# Nanobody recognition of an Imm74 family immunity protein

The target is an Imm74 family immunity protein, or possibly one domain of it, from unclassified Sorangiineae. Its site combines a helical face, a neighbouring strand and nearby loops. The binder is a nanobody, numbered sequentially rather than by an antibody scheme. All structures and binding changes described here are computed predictions, not observations.

Target sequence: MSTIRVVEVTRGHIRVQVGDRSLTIQGEGHLPAPGSPGYLIYANSIRAWDPPHQSDALDLAQKKDILTGVLRHFDAKGTHYTVEGEPT

Starting nanobody: QVQLVESGGGLVQAGGSLRLSCAASGSTFGIFRMGWYRQAPGKERELVAAIIIHLGLSYYADSVKGRFTISRDNAKNTVYLQMNSLKPEDTAVYYCAARGPFKPDYYWGQGTQVTVSS

Computed backbone of the complex, before any changes:
């Protein structure tokens, strides 16, 4: 079992550590305002491990696990988010 | 306006099972997430399980993973929480929650009591 840790959230991406590998998910951070979508997570951007592990297997079940780790992180922080697309 | 109605709570022996239901009605267009929270006496409300509607993606608190399963009936805007291998520590009021994509508005049910005896 690999622990999924969110190690960085910027206006444009979410960086996740899983064991000794990392992965970068695309996002869009929106400032708080009436009607704001919050942090927009692009789920279809979960495609490959960051270098040097970009050739390692990353199947759909793993991508979904990574996404749930991110959602748990945002829930714990109280961050409003939406999810665009789906892992493929 | 969204109304949430929970059902299925009750008293059960440790090791037993219960199934909770939450039916959503009213202006349910745009609900993107539904889930279950629980609150035991003297404790803060905690997330138990959630489902992201358009993904069918479910996730769980560590304390219930492997024992509880959230599922959804798409036709009726109803979510379920199947609770197996219940422990006295699971004793709490269980609340259904629903959330839209804009502003962190949570719609809450009135809660249903679950009591697990030794």
């Amino acid at each position: 079992m690999s622990t999924i840790r969110v190690v960085e959230v910027t206006r444009g991406h979410i960086r996740v550590q899983v064991g000794d590998r990392s992965l970068t998910i695309q996002g869009e951070g929106h400032l708080p305002a009436p009607g704001s979508p919050g942090y927009l997570i692009y789920a279809n951007s979960i495609r490959a491990w960051d270098p040097p592990h970009q050739s390692d297997a990353l199947d759909l079940a793993q991508k979904k696990d990574i996404l749930t780790g991110v959602l748990r992180h945002f829930d714990a922080k109280g961050t409003h988010y939406t999810v665009e697309g789906e892992p493929t | 306006q969204v109304q949430l109605v929970e059902s299925g709570g009750g008293l059960v022996q440790a090791g037993g099972s219960l199934r909770l239901s939450c039916a959503a009605s009213g202006s349910t267009f745009g609900i993107f997430r539904m889930g279950w929270y629980r609150q035991a006496p003297g404790k803060e409300r905690e997330l138990v399980a959630a489902i992201i509607i358009h993904l069918g993606l479910s996730y769980y608190a560590d304390s219930v993973k492997g024992r509880f399963t959230i599922s959804r009936d798409n036709a009726k805007n109803t979510v379920y929480l199947q609770m197996n291998s219940l422990k006295p520590e699971d004793t709490a009021v269980y609340y259904c929650a629903a959330r839209g994509p804009f502003k962190p508005d949570y719609y809450w049910g009135q809660g249903t009591q679950v009591t697990v005896s030794s």

The target's helix presents K64, L67, T68, L71, R72 and D75, and its strand runs from Y81 to E84. The nanobody's CDR2 covers the helix and reaches the loop after the strand. CDR1 meets the strand and target D75, while CDR3 lies by target H80 and the loop around G35. Each mutant is made from the running best and compared with it.

## 1. G100D

With G100D, predicted affinity for the target falls sharply. The nanobody's G100, in CDR3, only grazes target H80, and the mutant has no reliable binding geometry. Aspartate adds charge and restricts the backbone, which may disturb this version of the loop, but the contacts offer no explanation. The starting design remains the running best.

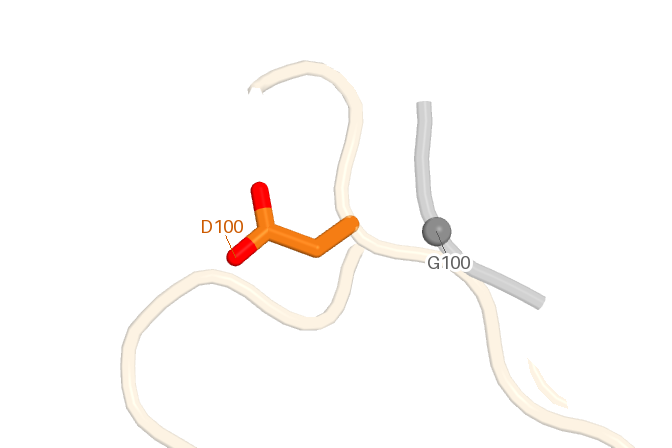
Close-up of G100D, with the old side chain gray and the new one orange; target residues, blue in these views, are too distant to be drawn. Throughout, dashed lines are the polar contacts of just the one model drawn; only those that persist from model to model count as bonds in the text.

## 2. L57Y and F102A

Following L57Y and F102A, the modelled complex is much less stable. The nanobody's L57 rests against target K64, L67 and T68, and its F102 covers target G35 and P37. The mutant cannot be placed with confidence. Tyrosine may crowd the helix, or alanine may leave the loop uncovered. Neither mutation is kept.

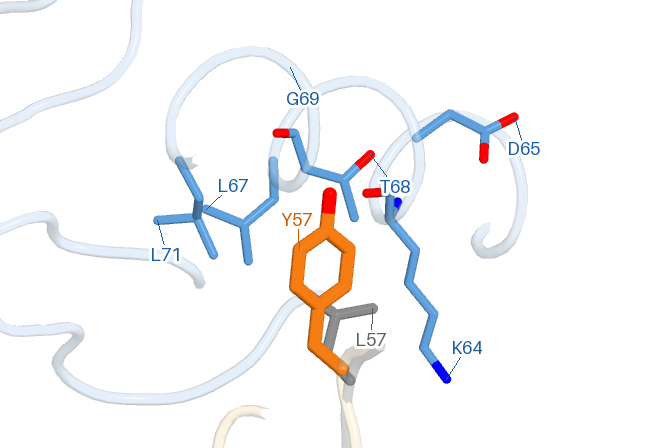
L57Y laid onto the earlier pose, near target K64, L67, T68 and L71.

## 3. Y59V

I'd call Y59V a winner for predicted binding. In CDR2, Y59 spans target T68, L71, R72 and D75 and hydrogen-bonds to D75 and Y81. Valine retains only nonpolar contact with L71 and R72, while the nanobody's I52 gains contact with target Y81. A small hydrophobic residue may let CDR2 settle differently, although the contacts hardly explain a gain after such losses. This mutant becomes the running best.

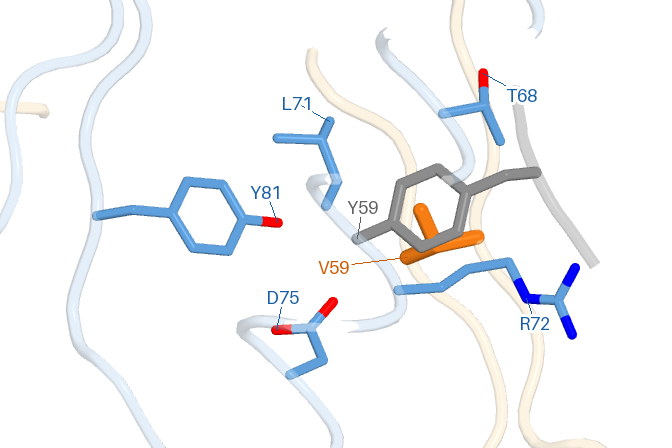
Y59V beside target T68, L71, R72, D75 and Y81.

## 4. S58D, V59P, R99L and F102M

With S58D, V59P, R99L and F102M, expected affinity drops steeply. No dependable pose emerges. Leucine cannot reproduce the side-chain hydrogen bonding of the nanobody's R99, which engages target H80 and the backbone of Y81. Methionine replaces the ring against target G35, while aspartate and proline alter CDR2 beside the helix. Any of these could be responsible, and all are discarded.

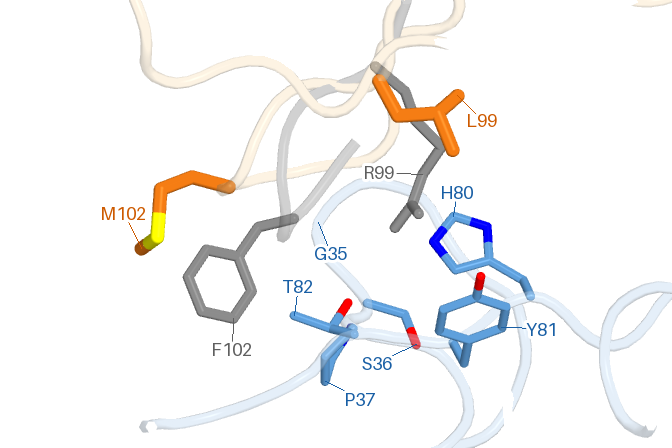
R99L and F102M laid onto the earlier pose, near target G35, P37, H80 and Y81.

## 5. L55I and F102Y

Following L55I and F102Y, the complex is predicted to be less stable. Like leucine, the nanobody's I55 touches target V83 and E86. Its Y102 stays against target G35 but lacks the backbone hydrogen bond that F102 makes there. That loss may contribute, although this pair alone cannot assign the cost. The running best is unchanged.

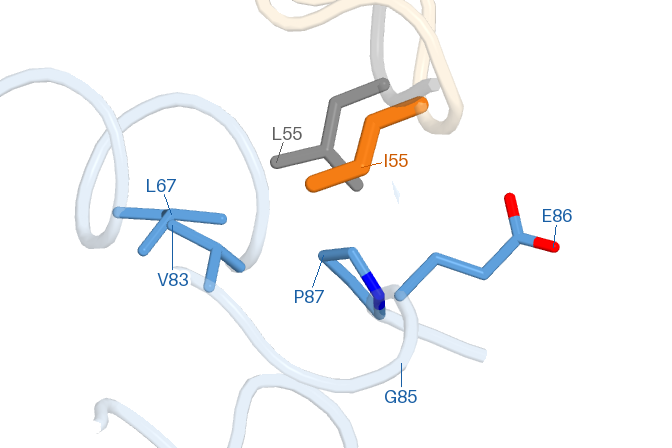
L55I beside target L67, V83, E86 and P87.

## 6. S58K

I'd call S58K a heavy loser for predicted binding. The nanobody's S58 merely brushes target T68, yet the lysine mutant has no convincing placement. A long cation may be unwelcome near a helix bearing K64 and R72, or serine may support the shape of CDR2. The contacts do not settle this, and serine stays.

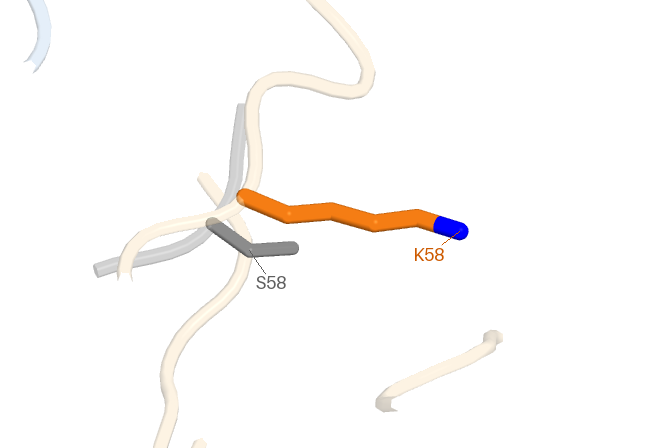
Close-up of S58K, with no target residue near enough to be drawn.

## 7. L55I

With L55I alone, computed affinity falls a long way. The nanobody's L55 lies against target V83 and E86, and its replacement leaves the binding geometry uncertain. Isoleucine branches closer to the backbone, which may fit this version of CDR2 poorly. Mutant 5 loses less, suggesting that F102Y softens the damage there. Leucine is retained.

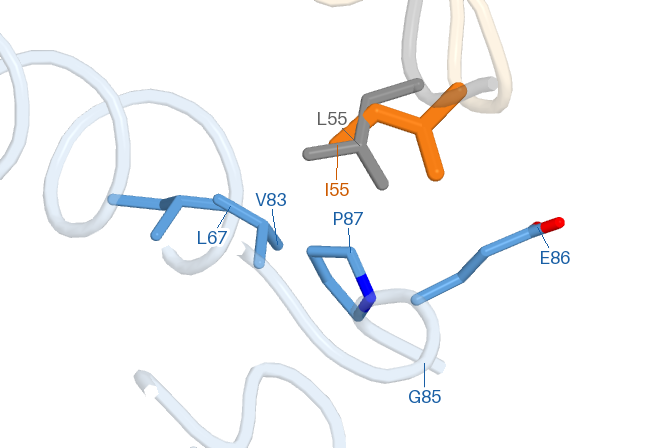
L55I near target V83, G85, E86 and P87.

## 8. L55F and F102L

Following L55F and F102L, the predicted complex is far less stable. The mutant yields no trustworthy pose. The nanobody gains a rigid ring beside target V83 and E86 and loses one against target G35. Both positions stay hydrophobic, so shape probably matters at one or both. Neither mutation is carried forward.

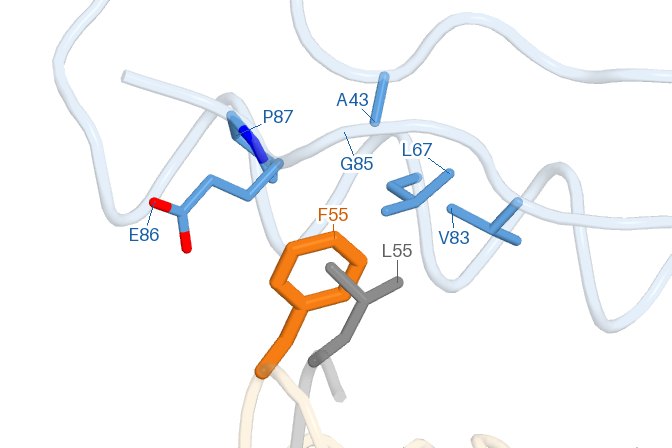
L55F among target A43, L67, V83, E86 and P87.

## 9. F32W and S58G

I'd call F32W with S58G a major loser for modelled binding. In CDR1, F32 lies along target Y81, T82 and V83, where tryptophan may be too large. Glycine could loosen CDR2 near target T68. Without a credible pose for the mutant, both explanations remain open. The running best stands.

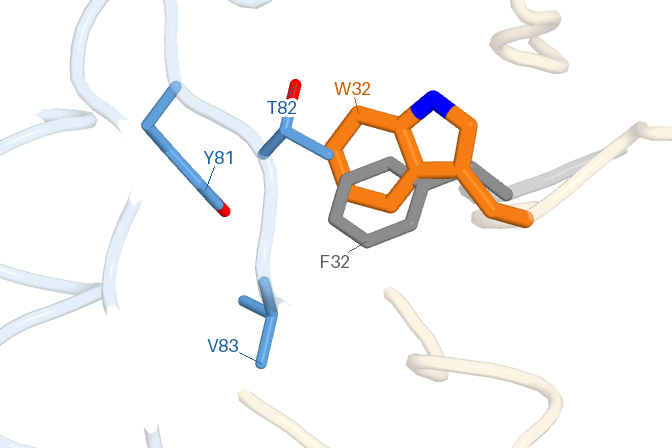
F32W beside target Y81, T82 and V83.

## 10. P101K and F102Y

With P101K and F102Y, predicted affinity rises. The nanobody's K101 preserves proline's backbone hydrogen bond to target T82, adds side-chain contact with it, and forms a salt bridge with target E84. Its Y102 gives up the contacts with target G35 and hydrogen-bonds to E84. Both new side chains suit an exposed carboxylate, which plausibly explains the gain, though their shares are unknown. Both enter the running best.

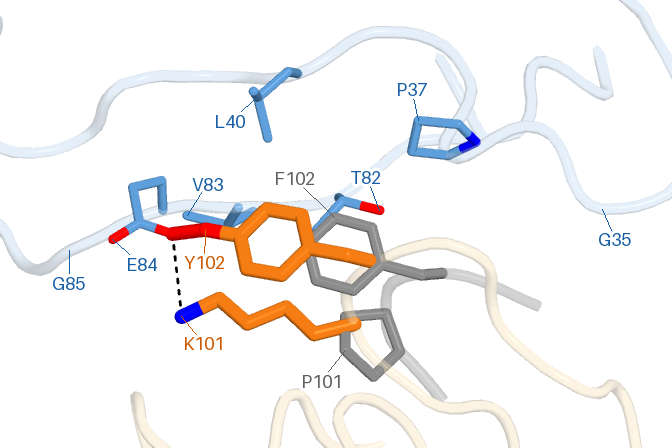
P101K and F102Y near target G35, P37, T82 and E84.

## 11. S58P

Following S58P, the computed complex is much less stable. Proline grazes target T68 just as serine does, but the neighbouring nanobody residue, L57, loses contact with target K64. Proline removes a backbone NH and constrains the chain, so the harm may pass through the shape of CDR2. The mutation is dropped.

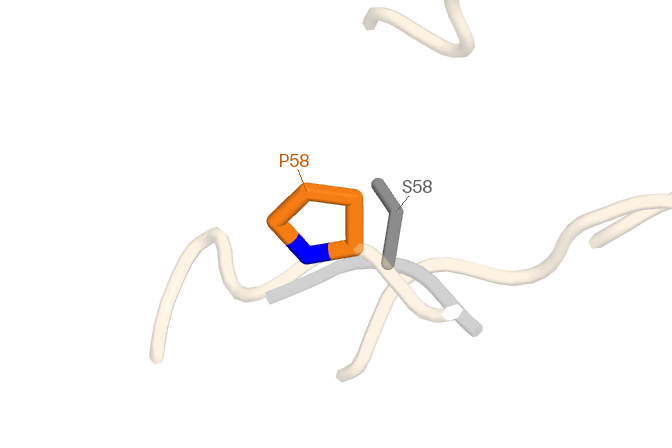
Close-up of S58P, with no target residue within drawing range.

## 12. H54Q, L55M, L57R and R99Y

I'd call the set H54Q, L55M, L57R and R99Y a severe loser for predicted binding. Its position on the target is unresolved. The nanobody loses the H54 ring, which touches target V83 and hydrogen-bonds to the G85 backbone, and the R99 side chain beside target H80 and Y81. Methionine reshapes the contact with target V83 and E86, and arginine brings positive charge toward target K64. No single cause can be identified, and none is kept.

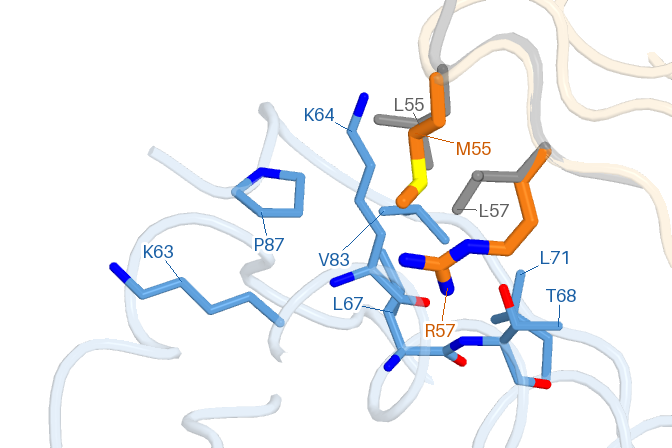
L55M and L57R laid onto the earlier pose, near target K64, L67, V83 and P87.

## 13. R33Q, L55I, V59Y and G100D

With R33Q, L55I, V59Y and G100D, expected affinity increases. The nanobody's Q33 keeps a hydrogen bond to target Y81 but surrenders the salt bridge with D75. Its R99 takes over that bridge and shifts its backbone partner from target Y81 to T79. The restored Y59 again spans the helix and hydrogen-bonds to target D75 and Y81.

The nanobody's I55 trades target V83 for P87 while keeping E86, and its D100 only skims target H80. Its K101 loses the bridge to target E84, and its F32 leaves target V83.

L55I and G100D each fare badly alone, and valine earlier outperforms tyrosine, so these effects appear to depend on context. The reorganization around target D75 may be what pays. All four mutations join the running best.

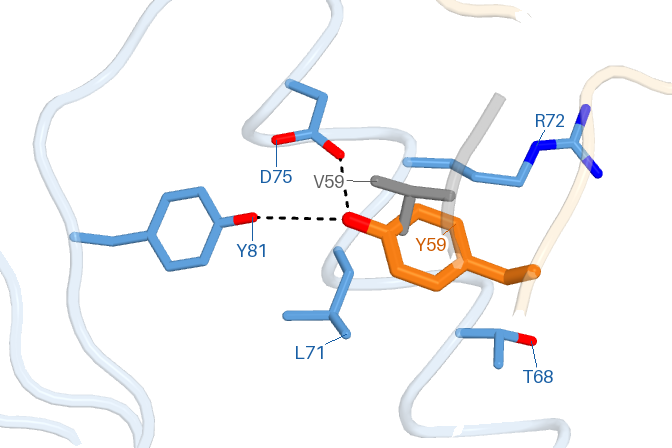
V59Y against target T68, L71, R72, D75 and Y81.

## 14. H54D and I55K

Following H54D and I55K, the modelled complex is far less stable. No reliable arrangement is found. Aspartate replaces the nanobody's ring beside target V83 and G85, bringing negative charge near E84 and E86. Lysine could in principle pair with target E86, but may cover P87 less well than isoleucine. The pair is rejected.

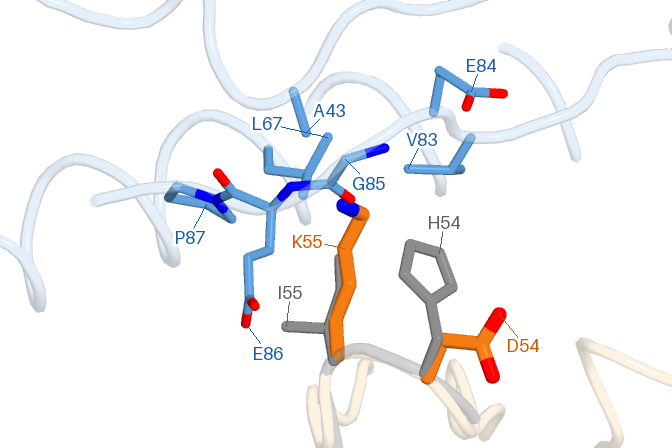
I55K and H54D laid onto the earlier pose, near target V83, E84, G85, E86 and P87.

## 15. I52Y, H54Y, Y59N and K101M

I'd call the combination of I52Y, H54Y, Y59N and K101M a substantial loser for computed binding. The mutant has no well-defined pose. The new tyrosines may crowd target L71 and V83, asparagine offers the helix little nonpolar surface, and methionine removes a charge beside target T82. These effects cannot be separated, and the running best is unchanged.

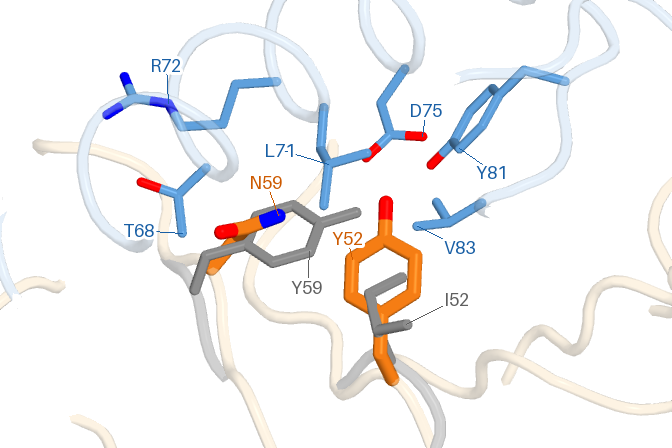
Y59N and I52Y laid onto the earlier pose, near target L71, D75, Y81 and V83.

## 16. I52A

With I52A, predicted affinity falls steeply. The nanobody's I52 sits against target L71 and V83, linking helix and strand. The mutant adopts a different pose, in which A52 only brushes target H30 and P37. This single truncation suggests that hydrophobic bulk here anchors the binding mode. Isoleucine stays.

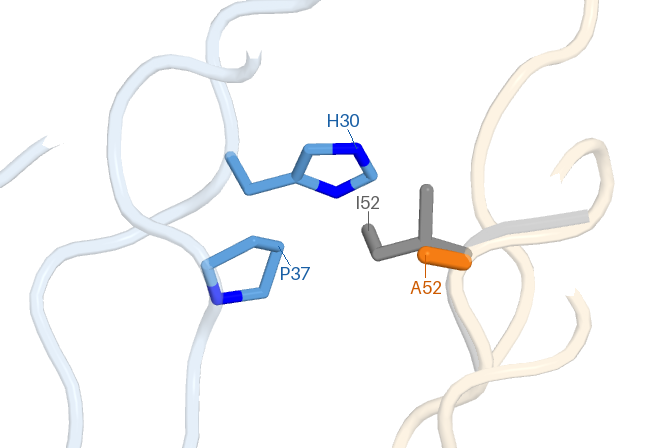
I52A with the old binder laid onto the new pose, near target H30 and P37.

## 17. Q33R, I55L, K101R and Y102F

Following Q33R, I55L, K101R and Y102F, the predicted complex is much less stable. Yet the nanobody's R33 regains its salt bridge with target D75, and its R101 bridges to target E84 and hydrogen-bonds to the V83 backbone. Its F102 matches the contacts that Y102 by now makes with target G35 and P37, while L55 loses target P87. The contacts do not explain so large a decline, and added salt bridges evidently guarantee nothing. All four mutations are discarded.

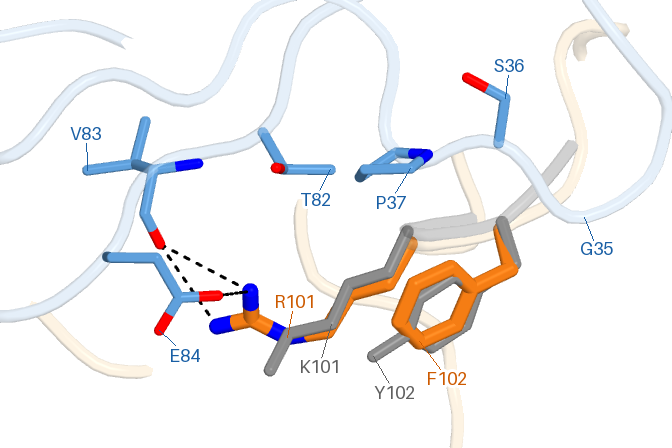
K101R and Y102F near target G35, P37, T82, V83 and E84.

## 18. I55N and Y59D

I'd call I55N with Y59D a heavy loser for expected binding. The mutant cannot be positioned reliably. Asparagine makes the nanobody's contact with target E86 and P87 more polar. Aspartate removes the nonpolar cover that both tyrosine and valine give target L71, and may be repelled by target D75. Either could hurt, and neither is kept.

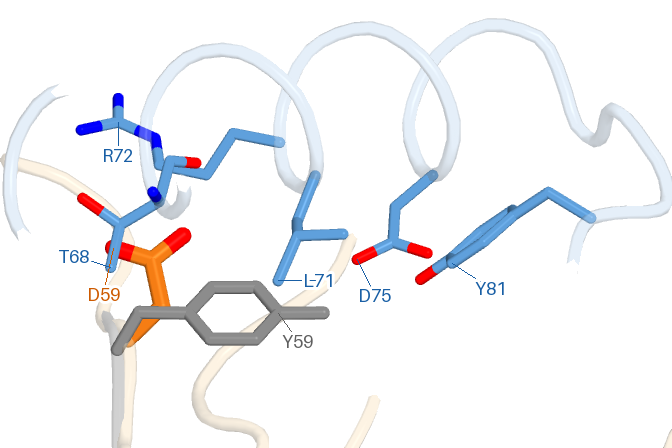
Y59D laid onto the earlier pose, near target L71, R72, D75 and Y81.

## 19. R99K and Y106P

With R99K and Y106P, predicted affinity rises. The nanobody's K99 keeps the salt bridge with target D75 but gives up arginine's contacts with T79 and Y81. Its Y106 only grazes D75, P106 makes no lasting contact, and P104 leaves target H80. The contacts do not account for the gain; proline may steady CDR3, or lysine may fit more easily. The pair becomes the running best.

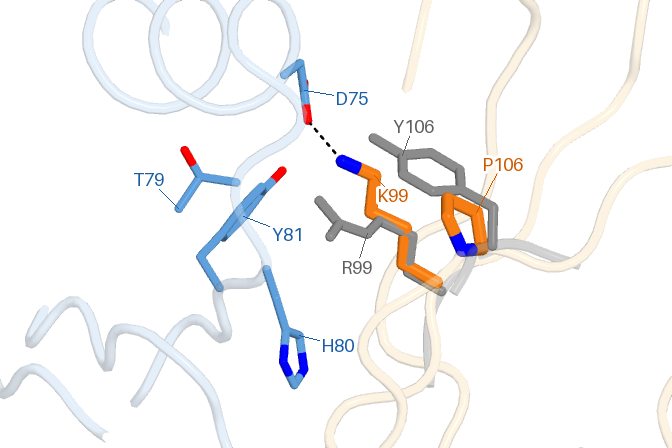
R99K and Y106P near target D75, T79, H80 and Y81.

## The best design

Mutant 19 is the best overall, with a confidently modelled interface and far better predicted binding than the starting nanobody. It carries R33Q, L55I, R99K, G100D, P101K, F102Y and Y106P.

Final nanobody: QVQLVESGGGLVQAGGSLRLSCAASGSTFGIFQMGWYRQAPGKERELVAAIIIHIGLSYYADSVKGRFTISRDNAKNTVYLQMNSLKPEDTAVYYCAAKDKYKPDPYWGQGTQVTVSS

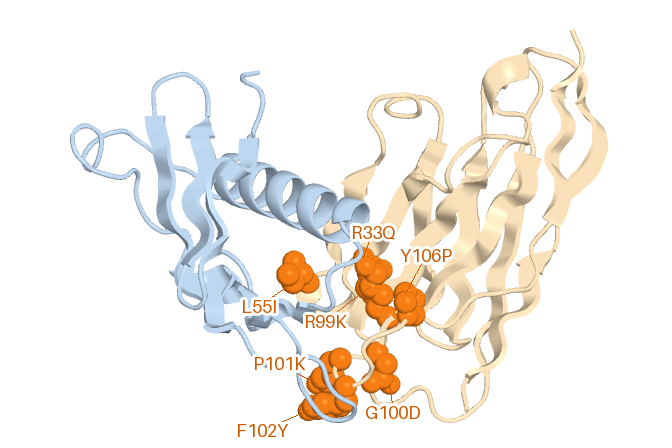
The whole final complex, with the target pale blue, the binder pale orange and the side chains that differ from the start as orange spheres.

## What the target wants

The predictions favor hydrophobic cover across the target's helix and strand. The nanobody's I52 against target L71 has the most direct support. Its L57 covers target K64, L67 and T68, F32 meets Y81 and T82, and I55 meets E86 and P87. H54 supplies a compact polar ring against target V83, hydrogen-bonded to the G85 backbone. Position 59 suits a side chain that covers target L71: valine in one context, but in the best design tyrosine, which also hydrogen-bonds to D75 and Y81.

Around this core, the favored designs pair a cation with target D75, finally K99, while Q33 hydrogen-bonds to target Y81 and framework D62 pairs with target R72. In CDR3, the backbones of K101 and K103 hydrogen-bond to target H80, and the aromatic Y102 lies against target G35.

The predictions argue against shrinking the nanobody's I52 or replacing S58, particularly with lysine or proline. Bulkier or charged replacements at positions 52, 54, 55 and 57 also fare poorly, though they are tested only in combinations. Extra salt bridges are no assurance of better predicted binding, and a mutation's value at positions 55, 59 and 100 depends on the rest of the nanobody.